The starting design is a nanobody that finds no well-defined position on its target, a 3-hydroxyacyl-[acyl-carrier-protein] dehydratase from Micromonosporaceae. All structures and binding effects here are computational predictions, with no experimental measurements behind them.

Target sequence: MVGVRLDFPQLRRTLPHGPGMLLLDRVEELRPGVGLTAVKTVSGIEPCYAGLDPADGVEAYAYPSCLLLESFGQAAAVLWLHSAGATRPDEVLMLAAARDCEFVGRAYPGDVVRHVVELEHRSDGAAFVTGRSSVGSRPIATYGSLTAVVRPRTALPARPDGT

Starting nanobody: QVQLVESGGGLVQAGGSLRLSCVVSGSYLVALNQGWYRQAPGKQRELVAAIFEGDQTYYVDSVKGRFTISKDNAKKTVYLQMNSLKPEDTADYFCNLFYNDGSNRPVWGQGTQVTVSS

Predicted complex (target, then binder):
Amino acid sequence: MVGVRLDFPQLRRTLPHGPGMLLLDRVEELRPGVGLTAVKTVSGIEPCYAGLDPADGVEAYAYPSCLLLESFGQAAAVLWLHSAGATRPDEVLMLAAARDCEFVGRAYPGDVVRHVVELEHRSDGAAFVTGRSSVGSRPIATYGSLTAVVRPRTALPARPDGT
Amino acid sequence: QVQLVESGGGLVQAGGSLRLSCVVSGSYLVALNQGWYRQAPGKQRELVAAIFEGDQTYYVDSVKGRFTISKDNAKKTVYLQMNSLKPEDTADYFCNLFYNDGSNRPVWGQGTQVTVSS
């Protein structure tokens, strides 16, 4: 089974542009309409750590679960966009519901998070995904059911760069 | 706005061949992927083949070895060569392209009908 790889410049061209909001570094395998494996490297200089004291220990540097979920959601959006997800120029995929999500481990600066996304099915205006996130062989999250809906881009708040 | 016009469909006997063309109009430089899709009556539109930057290609299993996607950037045209056609390939065929600016992504065109008879 052979999938397509995407590098960081391709991800920037796939996802909506936003300074500091892209939480993926590459795609290792894209199978349009089926699934995707994507990578997020965790850096000690990420904005989520900006308020920490140099004396803080490693546990203060756990990557926040909300950002991990956002990173996974971006991977799902990449899969959707490259799978003929948008049928009109102004459509975007938005997370509408999440069920059975478990955060069973943590990632830290220097870790490579790998997201595995599976597209369970699509219907008019919605996509249903499941998946998991890991560091090496160690699971850190499972996503039992995520529902994403297609919305007009005009339903989103304006981005700082005007789109 | 980018527009897509598909052509090359028709009625063909099983085992036959067709070449679909998708002419892209508009002032766009580079597509992130270019793909052919099909929709049979009562079914959702599904990807058939895609070509990405750097000439990576992807085909669904049901058409691997039979269909070939290609592009000619000078003519702004994407092709789907369909060989060894089967009745289950009967569908409306559509092309699409993805660009990094969602406001300029093309709408789907009218498509081109492929009917494969036994």
């Amino acid at each position: 089974m052979v999938g397509v790889r995407l590098d960081f410049p391709q991800l920037r061209r796939t996802l909506p542009h936003g300074p500091g909001m892209l939480l993926l570094d590459r795609v290792e395998e894209l199978r349009p309409g089926v699934g995707l494996t994507a990578v997020k490297t965790v850096s000690g200089i990420e904005p989520c750590y900006a308020g920490l004291d140099p004396a803080d220990g490693v546990e203060a540097y756990a990557y926040p679960s909300c950002l991990l979920l956002e990173s996974f959601g971006q991977a799902a959006a990449v899969l959707w966009l490259h799978s003929a997800g948008a049928t009109r120029p102004d459509e975007v995929l938005m997370l509408a519901a999440a069920r059975d999500c478990e955060f069973v481990g943590r990632a830290y600066p220097g870790d490579v998070v790998r997201h595995v996304v599976e597209l369970e099915h699509r219907s008019d205006g919605a996509a249903f995904v499941t998946g998991r996130s890991s560091v090496g062989s160690r699971p850190i999250a499972t996503y039992g059911s995520l529902t994403a809906v297609v919305r007009p881009r005009t339903a989103l708040p304006a981005r700082p760069d005007g789109t | 706005q980018v527009q897509l016009v598909e052509s090359g469909g028709g009625l063909v006997q099983a085992g036959g061949s067709l070449r679909l063309s998708c002419v892209v109009s508009g002032s766009y430089l580079v597509a992130l992927n270019q793909g052919w899709y099909r929709q049979a009556p009562g079914k959702q539109r599904e990807l058939v083949a895609a070509i990405f930057e750097g000439d990576q290609t992807y085909y669904v299993d049901s058409v691997k070895g039979r269909f070939t996607i290609s592009k000619d950037n000078a003519k702004k045209t994407v092709y789907l060569q369909m060989n060894s056609l089967k009745p289950e390939d009967t569908a409306d065929y559509f092309c699409n392209l993805f660009y990094n600016d969602g406001s300029n992504r093309p709408v789907w065109g009218q498509g081109t009908q492929v009917t494969v008879s036994s």

Numbering runs sequentially along each chain rather than following an antibody scheme. Every mutation is in the nanobody, whose binding loops are CDR1, CDR2 and CDR3. Each mutant is built on and compared with the current lead, initially the starting design.

## Mutant 1

Problem: What happens on changing leucine 32 to serine in CDR1, with tyrosine 99 to proline and proline 106 to glycine in CDR3?

Solution: The predicted effect is negative. Neither design docks convincingly, so contacts cannot explain the difference.

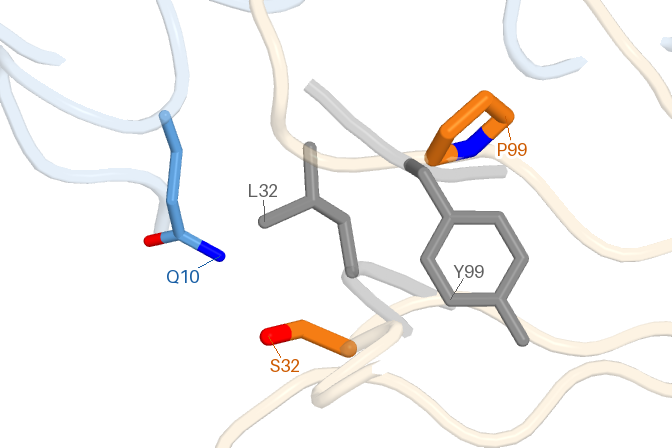
Leucine 32 to serine and tyrosine 99 to proline near target Gln10, with old side chains gray, new ones orange and target residues blue. These views use one predicted model apiece and draw its polar contacts as dashes; some don't hold up in repeat predictions, and the text doesn't count them.

## Mutant 2

Problem: What about leucine 32 to phenylalanine with tyrosine 99 to asparagine?

Solution: This pair has a negative predicted effect. Moving the aromatic ring from CDR3 to CDR1 leaves the placement uncertain.

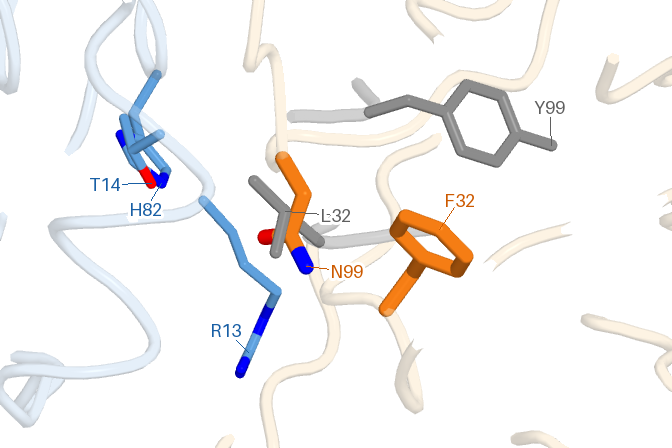
Leucine 32 to phenylalanine and tyrosine 99 to asparagine, with target Arg13, Thr14 and His82.

## Mutant 3

Problem: How do glutamate 53 to serine and glutamine 56 to methionine in CDR2 combine with arginine 105 to methionine in CDR3?

Solution: The prediction is negative. Two charges disappear, but there is no reliable interface to interpret.

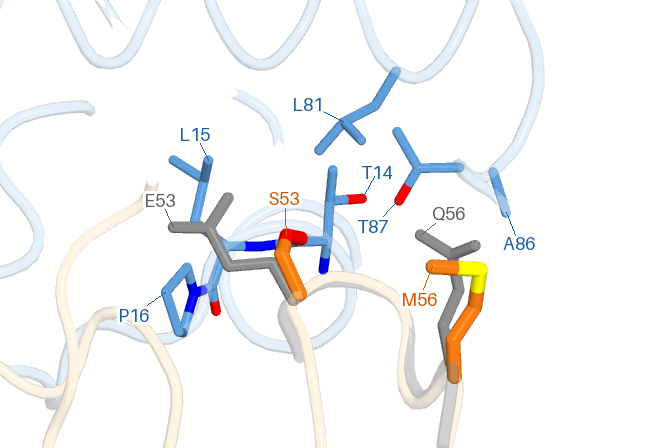
Glutamate 53 to serine and glutamine 56 to methionine, with target Thr14, Leu15 and Leu81.

## Mutant 4

Problem: What follows from phenylalanine 98 to leucine and proline 106 to phenylalanine, both in CDR3?

Solution: The predicted effect is strongly positive, and this becomes the current lead. A defined pose emerges, with Leu98 against target Leu81 and His82, and Phe106 against target Ala84 and Ala86. Both offer nonpolar surface to a largely nonpolar patch. Losing proline may also free the loop, though neither mutation is isolated.

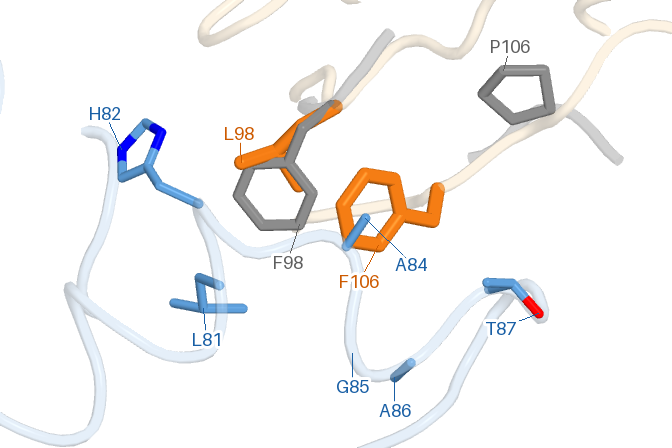
Proline 106 to phenylalanine and phenylalanine 98 to leucine, with target Leu81, His82, Ala84 and Ala86.

## Mutant 5

Problem: How does the current lead respond to leucine 32 to tyrosine, phenylalanine 52 to valine and glutamate 53 to tryptophan?

Solution: The predicted effect is strongly negative, and docking becomes uncertain. In the current lead, Leu32 touches target Arg13, while CDR2's Phe52 nestles among target Val4, Leu30, Pro32 and His82. Glu53 makes a salt bridge with target Arg13 and a backbone hydrogen bond to target Gln10. Valine probably underfills the pocket, and tryptophan cannot pair charges.

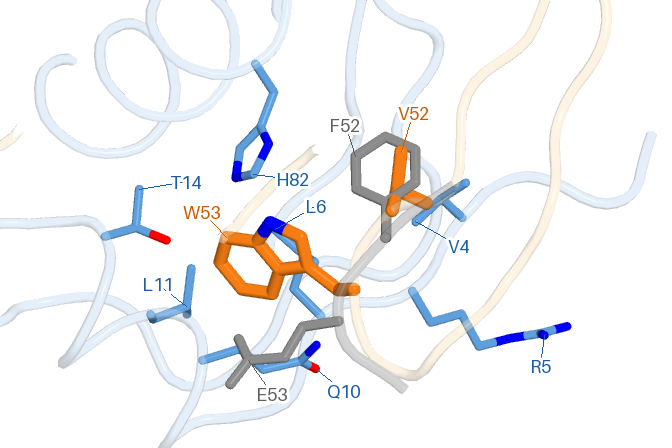
Glutamate 53 to tryptophan and phenylalanine 52 to valine, with target Val4, Gln10 and His82.

## Mutant 6

Problem: What comes of leucine 32 to histidine, tyrosine 58 to tryptophan in CDR2 and asparagine 104 to threonine in CDR3?

Solution: Together they have a negative predicted effect. His32 and Thr104 each add a hydrogen bond to target Arg13's backbone, and His32 also reaches target Thr14. However, Tyr58 lies against target Arg31 and Pro32, whereas Trp58 keeps only the proline. The new bonds may not repay that loss.

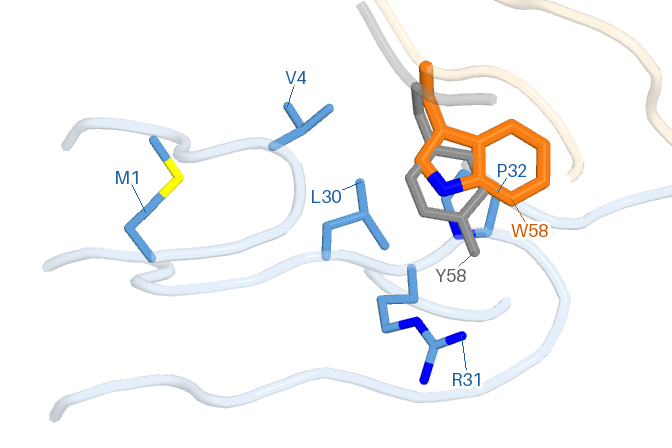
Tyrosine 58 to tryptophan, with target Arg31 and Pro32.

## Mutant 7

Problem: What do asparagine 33 to leucine in CDR1, tyrosine 58 to methionine and phenylalanine 106 to threonine do?

Solution: Their predicted effect is strongly negative, leaving no dependable pose. Leucine's side chain cannot reproduce Asn33's hydrogen bond to target His82, and two rings that rested on the target are gone.

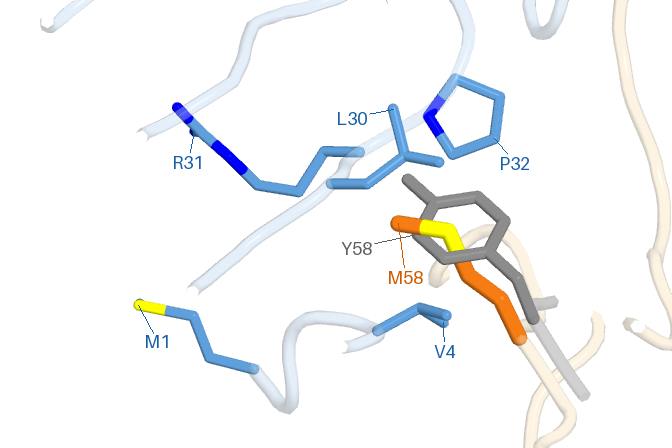
Tyrosine 58 to methionine, with target Arg31 and Pro32.

## Mutant 8

Problem: How does tyrosine 58 to arginine fare with asparagine 100 to serine in CDR3?

Solution: The prediction is strongly negative, and the pose loses definition. Arg58 might repel target Arg31, while serine may be too short for Asn100's hydrogen bond to target Arg13's backbone.

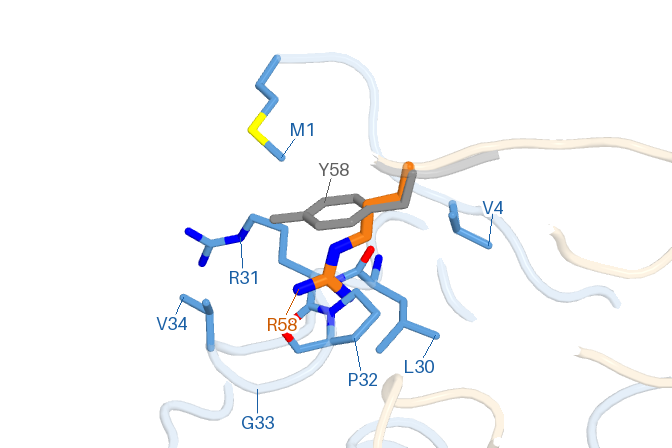
Tyrosine 58 to arginine, with target Arg31 and Pro32.

## Mutant 9

Problem: What results from leucine 32 to isoleucine and phenylalanine 106 to tyrosine?

Solution: A strongly negative effect is predicted. Ile32 still touches target Arg13, Tyr106 trades contact with target Ala86 for a hydrogen bond to target Ala84's backbone, and Glu53 gains packing against target Gln10. But Leu98 leaves target Leu81 and His82, and Phe52 leaves target Pro32, suggesting that small substitutions can unseat the whole interface.

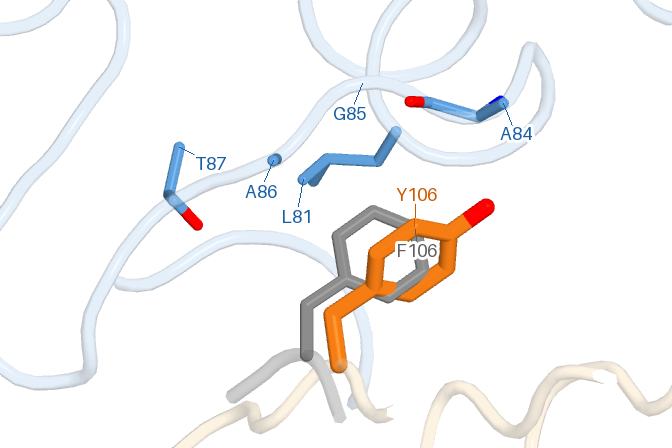
Phenylalanine 106 to tyrosine, with target Ala84 and Ala86.

## Mutant 10

Problem: What if CDR2 takes glutamine 56 to tyrosine and tyrosine 58 to serine?

Solution: The predicted effect is strongly negative, with no settled placement. The original Gln56 lies along target Val4 and Arg5, hydrogen-bonding to the latter's backbone. A rigid ring may fit poorly there, and Ser58 offers little surface to target Arg31 and Pro32.

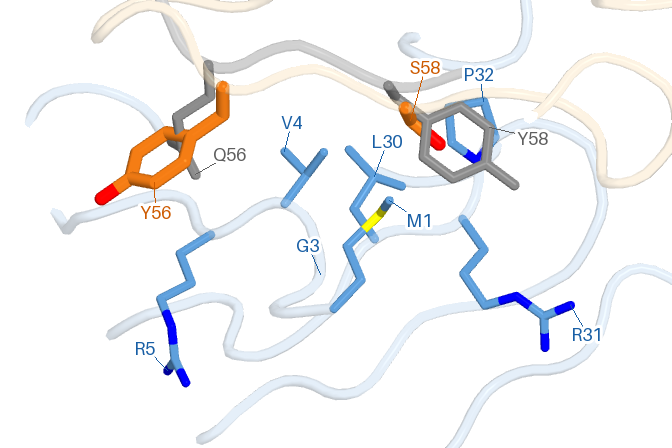
Tyrosine 58 to serine and glutamine 56 to tyrosine, with target Val4, Arg5, Arg31 and Pro32.

## Mutant 11

Problem: How do asparagine 33 to glutamine, leucine 98 to phenylalanine and phenylalanine 106 to serine work together?

Solution: The predicted effect is positive, making this the current lead. The longer Gln33 keeps the hydrogen bond to target His82, adds one to its backbone and packs against it. The restored Phe98 holds target Leu81 and His82 and also reaches target Thr14. These gains plausibly outweigh losing Phe106, whose replacement only grazes target Gly85.

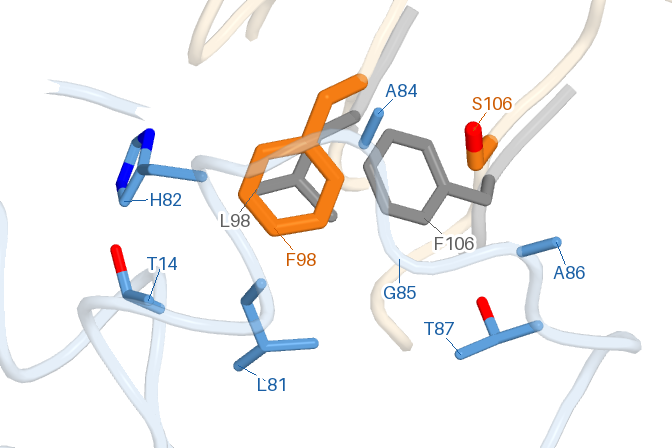
Leucine 98 to phenylalanine and phenylalanine 106 to serine, with target Thr14, Leu81, His82 and Gly85.

## Mutant 12

Problem: What is the effect of leucine 29 to arginine and glutamine 34 to methionine in CDR1?

Solution: The predicted effect is essentially neutral, so the current lead stays. Neither position touches the target consistently before or after, which probably explains the tolerance.

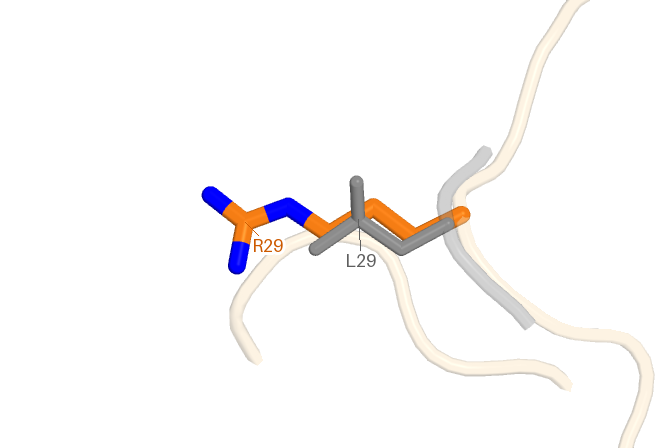
Leucine 29 to arginine, with no target residue near enough to draw.

## Mutant 13

Problem: What happens with phenylalanine 52 to alanine, asparagine 104 to tryptophan and serine 106 to glutamine?

Solution: The prediction is strongly negative, and no clear pose survives. Alanine likely leaves Phe52's pocket empty, while bulky tryptophan replaces an asparagine that touches target Thr14 and hydrogen-bonds to its backbone.

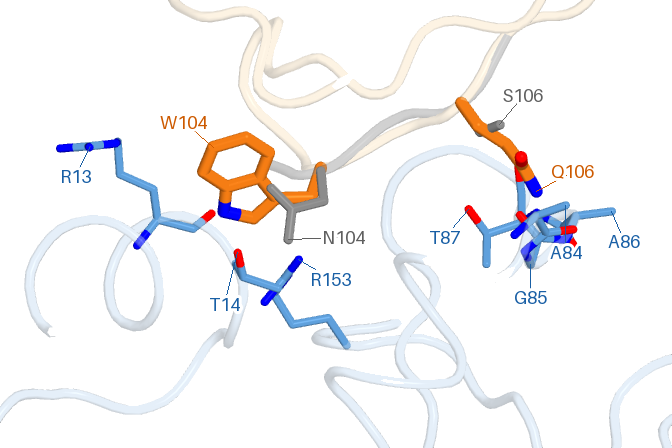
Asparagine 104 to tryptophan and serine 106 to glutamine, with target Thr14 and Gly85.

## Mutant 14

Problem: What about phenylalanine 52 to arginine, tyrosine 58 to aspartate and phenylalanine 98 to tyrosine?

Solution: These have a strongly negative predicted effect, and docking is unresolved. Three packing residues become more polar at once. Burying a charge near target Val4 and Leu30 may be especially costly.

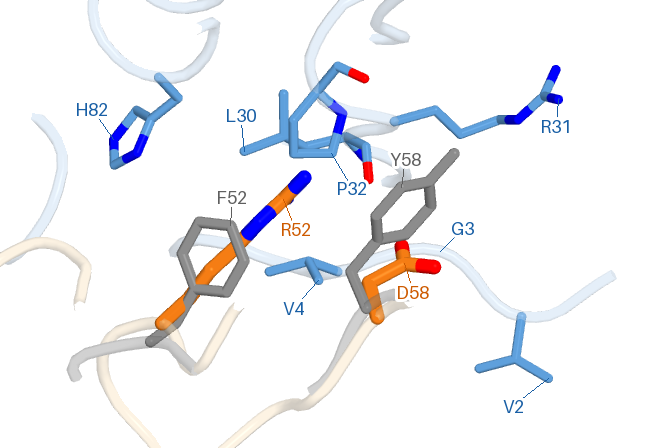
Phenylalanine 52 to arginine and tyrosine 58 to aspartate, with target Val4, Leu30, Arg31 and Pro32.

## Mutant 15

Problem: How do leucine 32 to isoleucine, phenylalanine 98 to lysine and arginine 105 to lysine fare?

Solution: The predicted effect is negative. Ile32 and Lys105 preserve contacts with target Arg13 and Pro89, respectively, and Glu53 gains packing against target Gln10. Lys98 keeps target Leu81 and His82 but loses Thr14, and Gln33 stops packing against target His82. A flexible, charged chain seems a poor substitute for the ring.

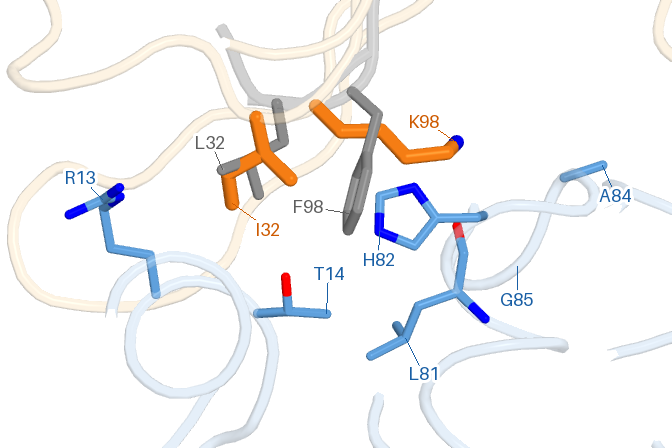
Phenylalanine 98 to lysine and leucine 32 to isoleucine, with target Arg13, Thr14, Leu81 and His82.

## Mutant 16

Problem: What follows from phenylalanine 52 to leucine, threonine 57 to isoleucine in CDR2 and asparagine 104 to leucine?

Solution: A strongly negative effect is predicted. Leu52 keeps target Val4 and His82 but misses Leu30 and Pro32, while position 57 still only brushes target Val4. Leu104 loses the hydrogen bond to target Thr14, and framework Trp108 leaves target Ala84. New contacts with target Gln10, Leu81, Asp90 and Arg122 apparently cannot compensate.

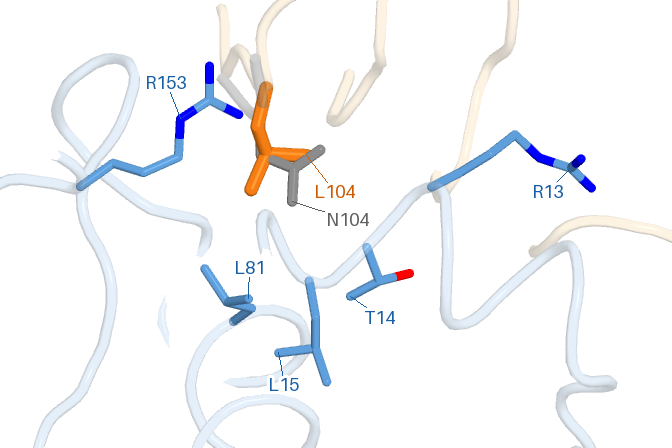
Asparagine 104 to leucine, with target Thr14 and Leu81.

## Mutant 17

Problem: What do glutamine 56 to glutamate, tyrosine 58 to glutamate and serine 106 to asparagine bring?

Solution: Their predicted effect is strongly negative, with no trustworthy pose. Although target Arg5 and Arg31 are nearby, the acids probably cannot replace Gln56's hydrogen-bond donor and Tyr58's flat surface.

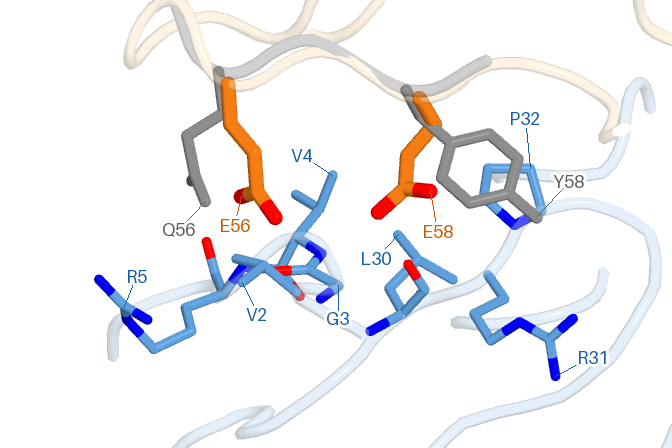
Tyrosine 58 to glutamate and glutamine 56 to glutamate, with target Arg5 and Arg31.

## Mutant 18

Problem: What results from phenylalanine 52 to leucine, asparagine 100 to leucine and serine 106 to arginine?

Solution: The prediction is negative. Leu52 again misses target Leu30 and Pro32, and Leu100 touches target Arg13 without the hydrogen bond. Packing by Gln33 on target His82 and Arg105 on target Pro89 also disappears. Arg106's hydrogen bonds to the backbones of target Leu81 and Gly85, plus other new contacts, seem insufficient in return.

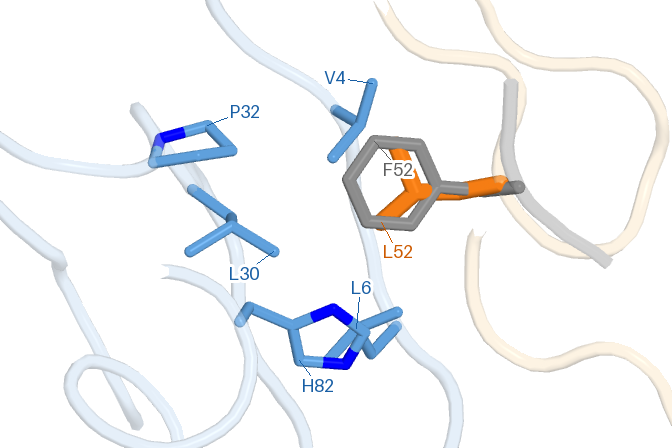
Phenylalanine 52 to leucine, with target Val4, Leu30, Pro32 and His82.

## What this target wants

Mutant 11 is the best design overall. It differs from the start only by asparagine 33 to glutamine and proline 106 to serine. Its predicted improvement is large, though confidence in the interface is moderate.

Final nanobody: QVQLVESGGGLVQAGGSLRLSCVVSGSYLVALQQGWYRQAPGKQRELVAAIFEGDQTYYVDSVKGRFTISKDNAKKTVYLQMNSLKPEDTADYFCNLFYNDGSNRSVWGQGTQVTVSS

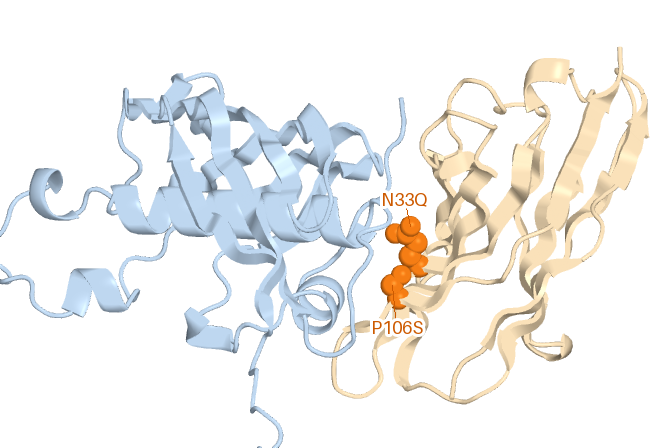
The final complex, with the target pale blue, the nanobody pale orange and side chains that differ from the start as orange spheres.

Because mutations come in groups, individual preferences are inferences. The predictions favor three aromatic residues on the nanobody: Phe52 among target Val4, Leu30, Pro32 and His82; Tyr58 against target Arg31 and Pro32; and Phe98 across target Thr14, Leu81 and His82, where leucine also supports a pose.

Around these, they favor amides that hydrogen-bond to the target's backbone: Gln33 to His82, Gln56 to Arg5, Asn100 to Arg13 and Asn104 to Thr14. Acidic Glu53 pairs with target Arg13, which nonpolar Val30 and Leu32 of the nanobody also touch. Position 106 needs no large side chain in this setting.

The predictions discourage shrinking the aromatic residues, replacing them with charged ones, or trading the backbone-binding amides for hydrophobic bulk. Extra hydrogen bonds do not appear to make up for lost central packing.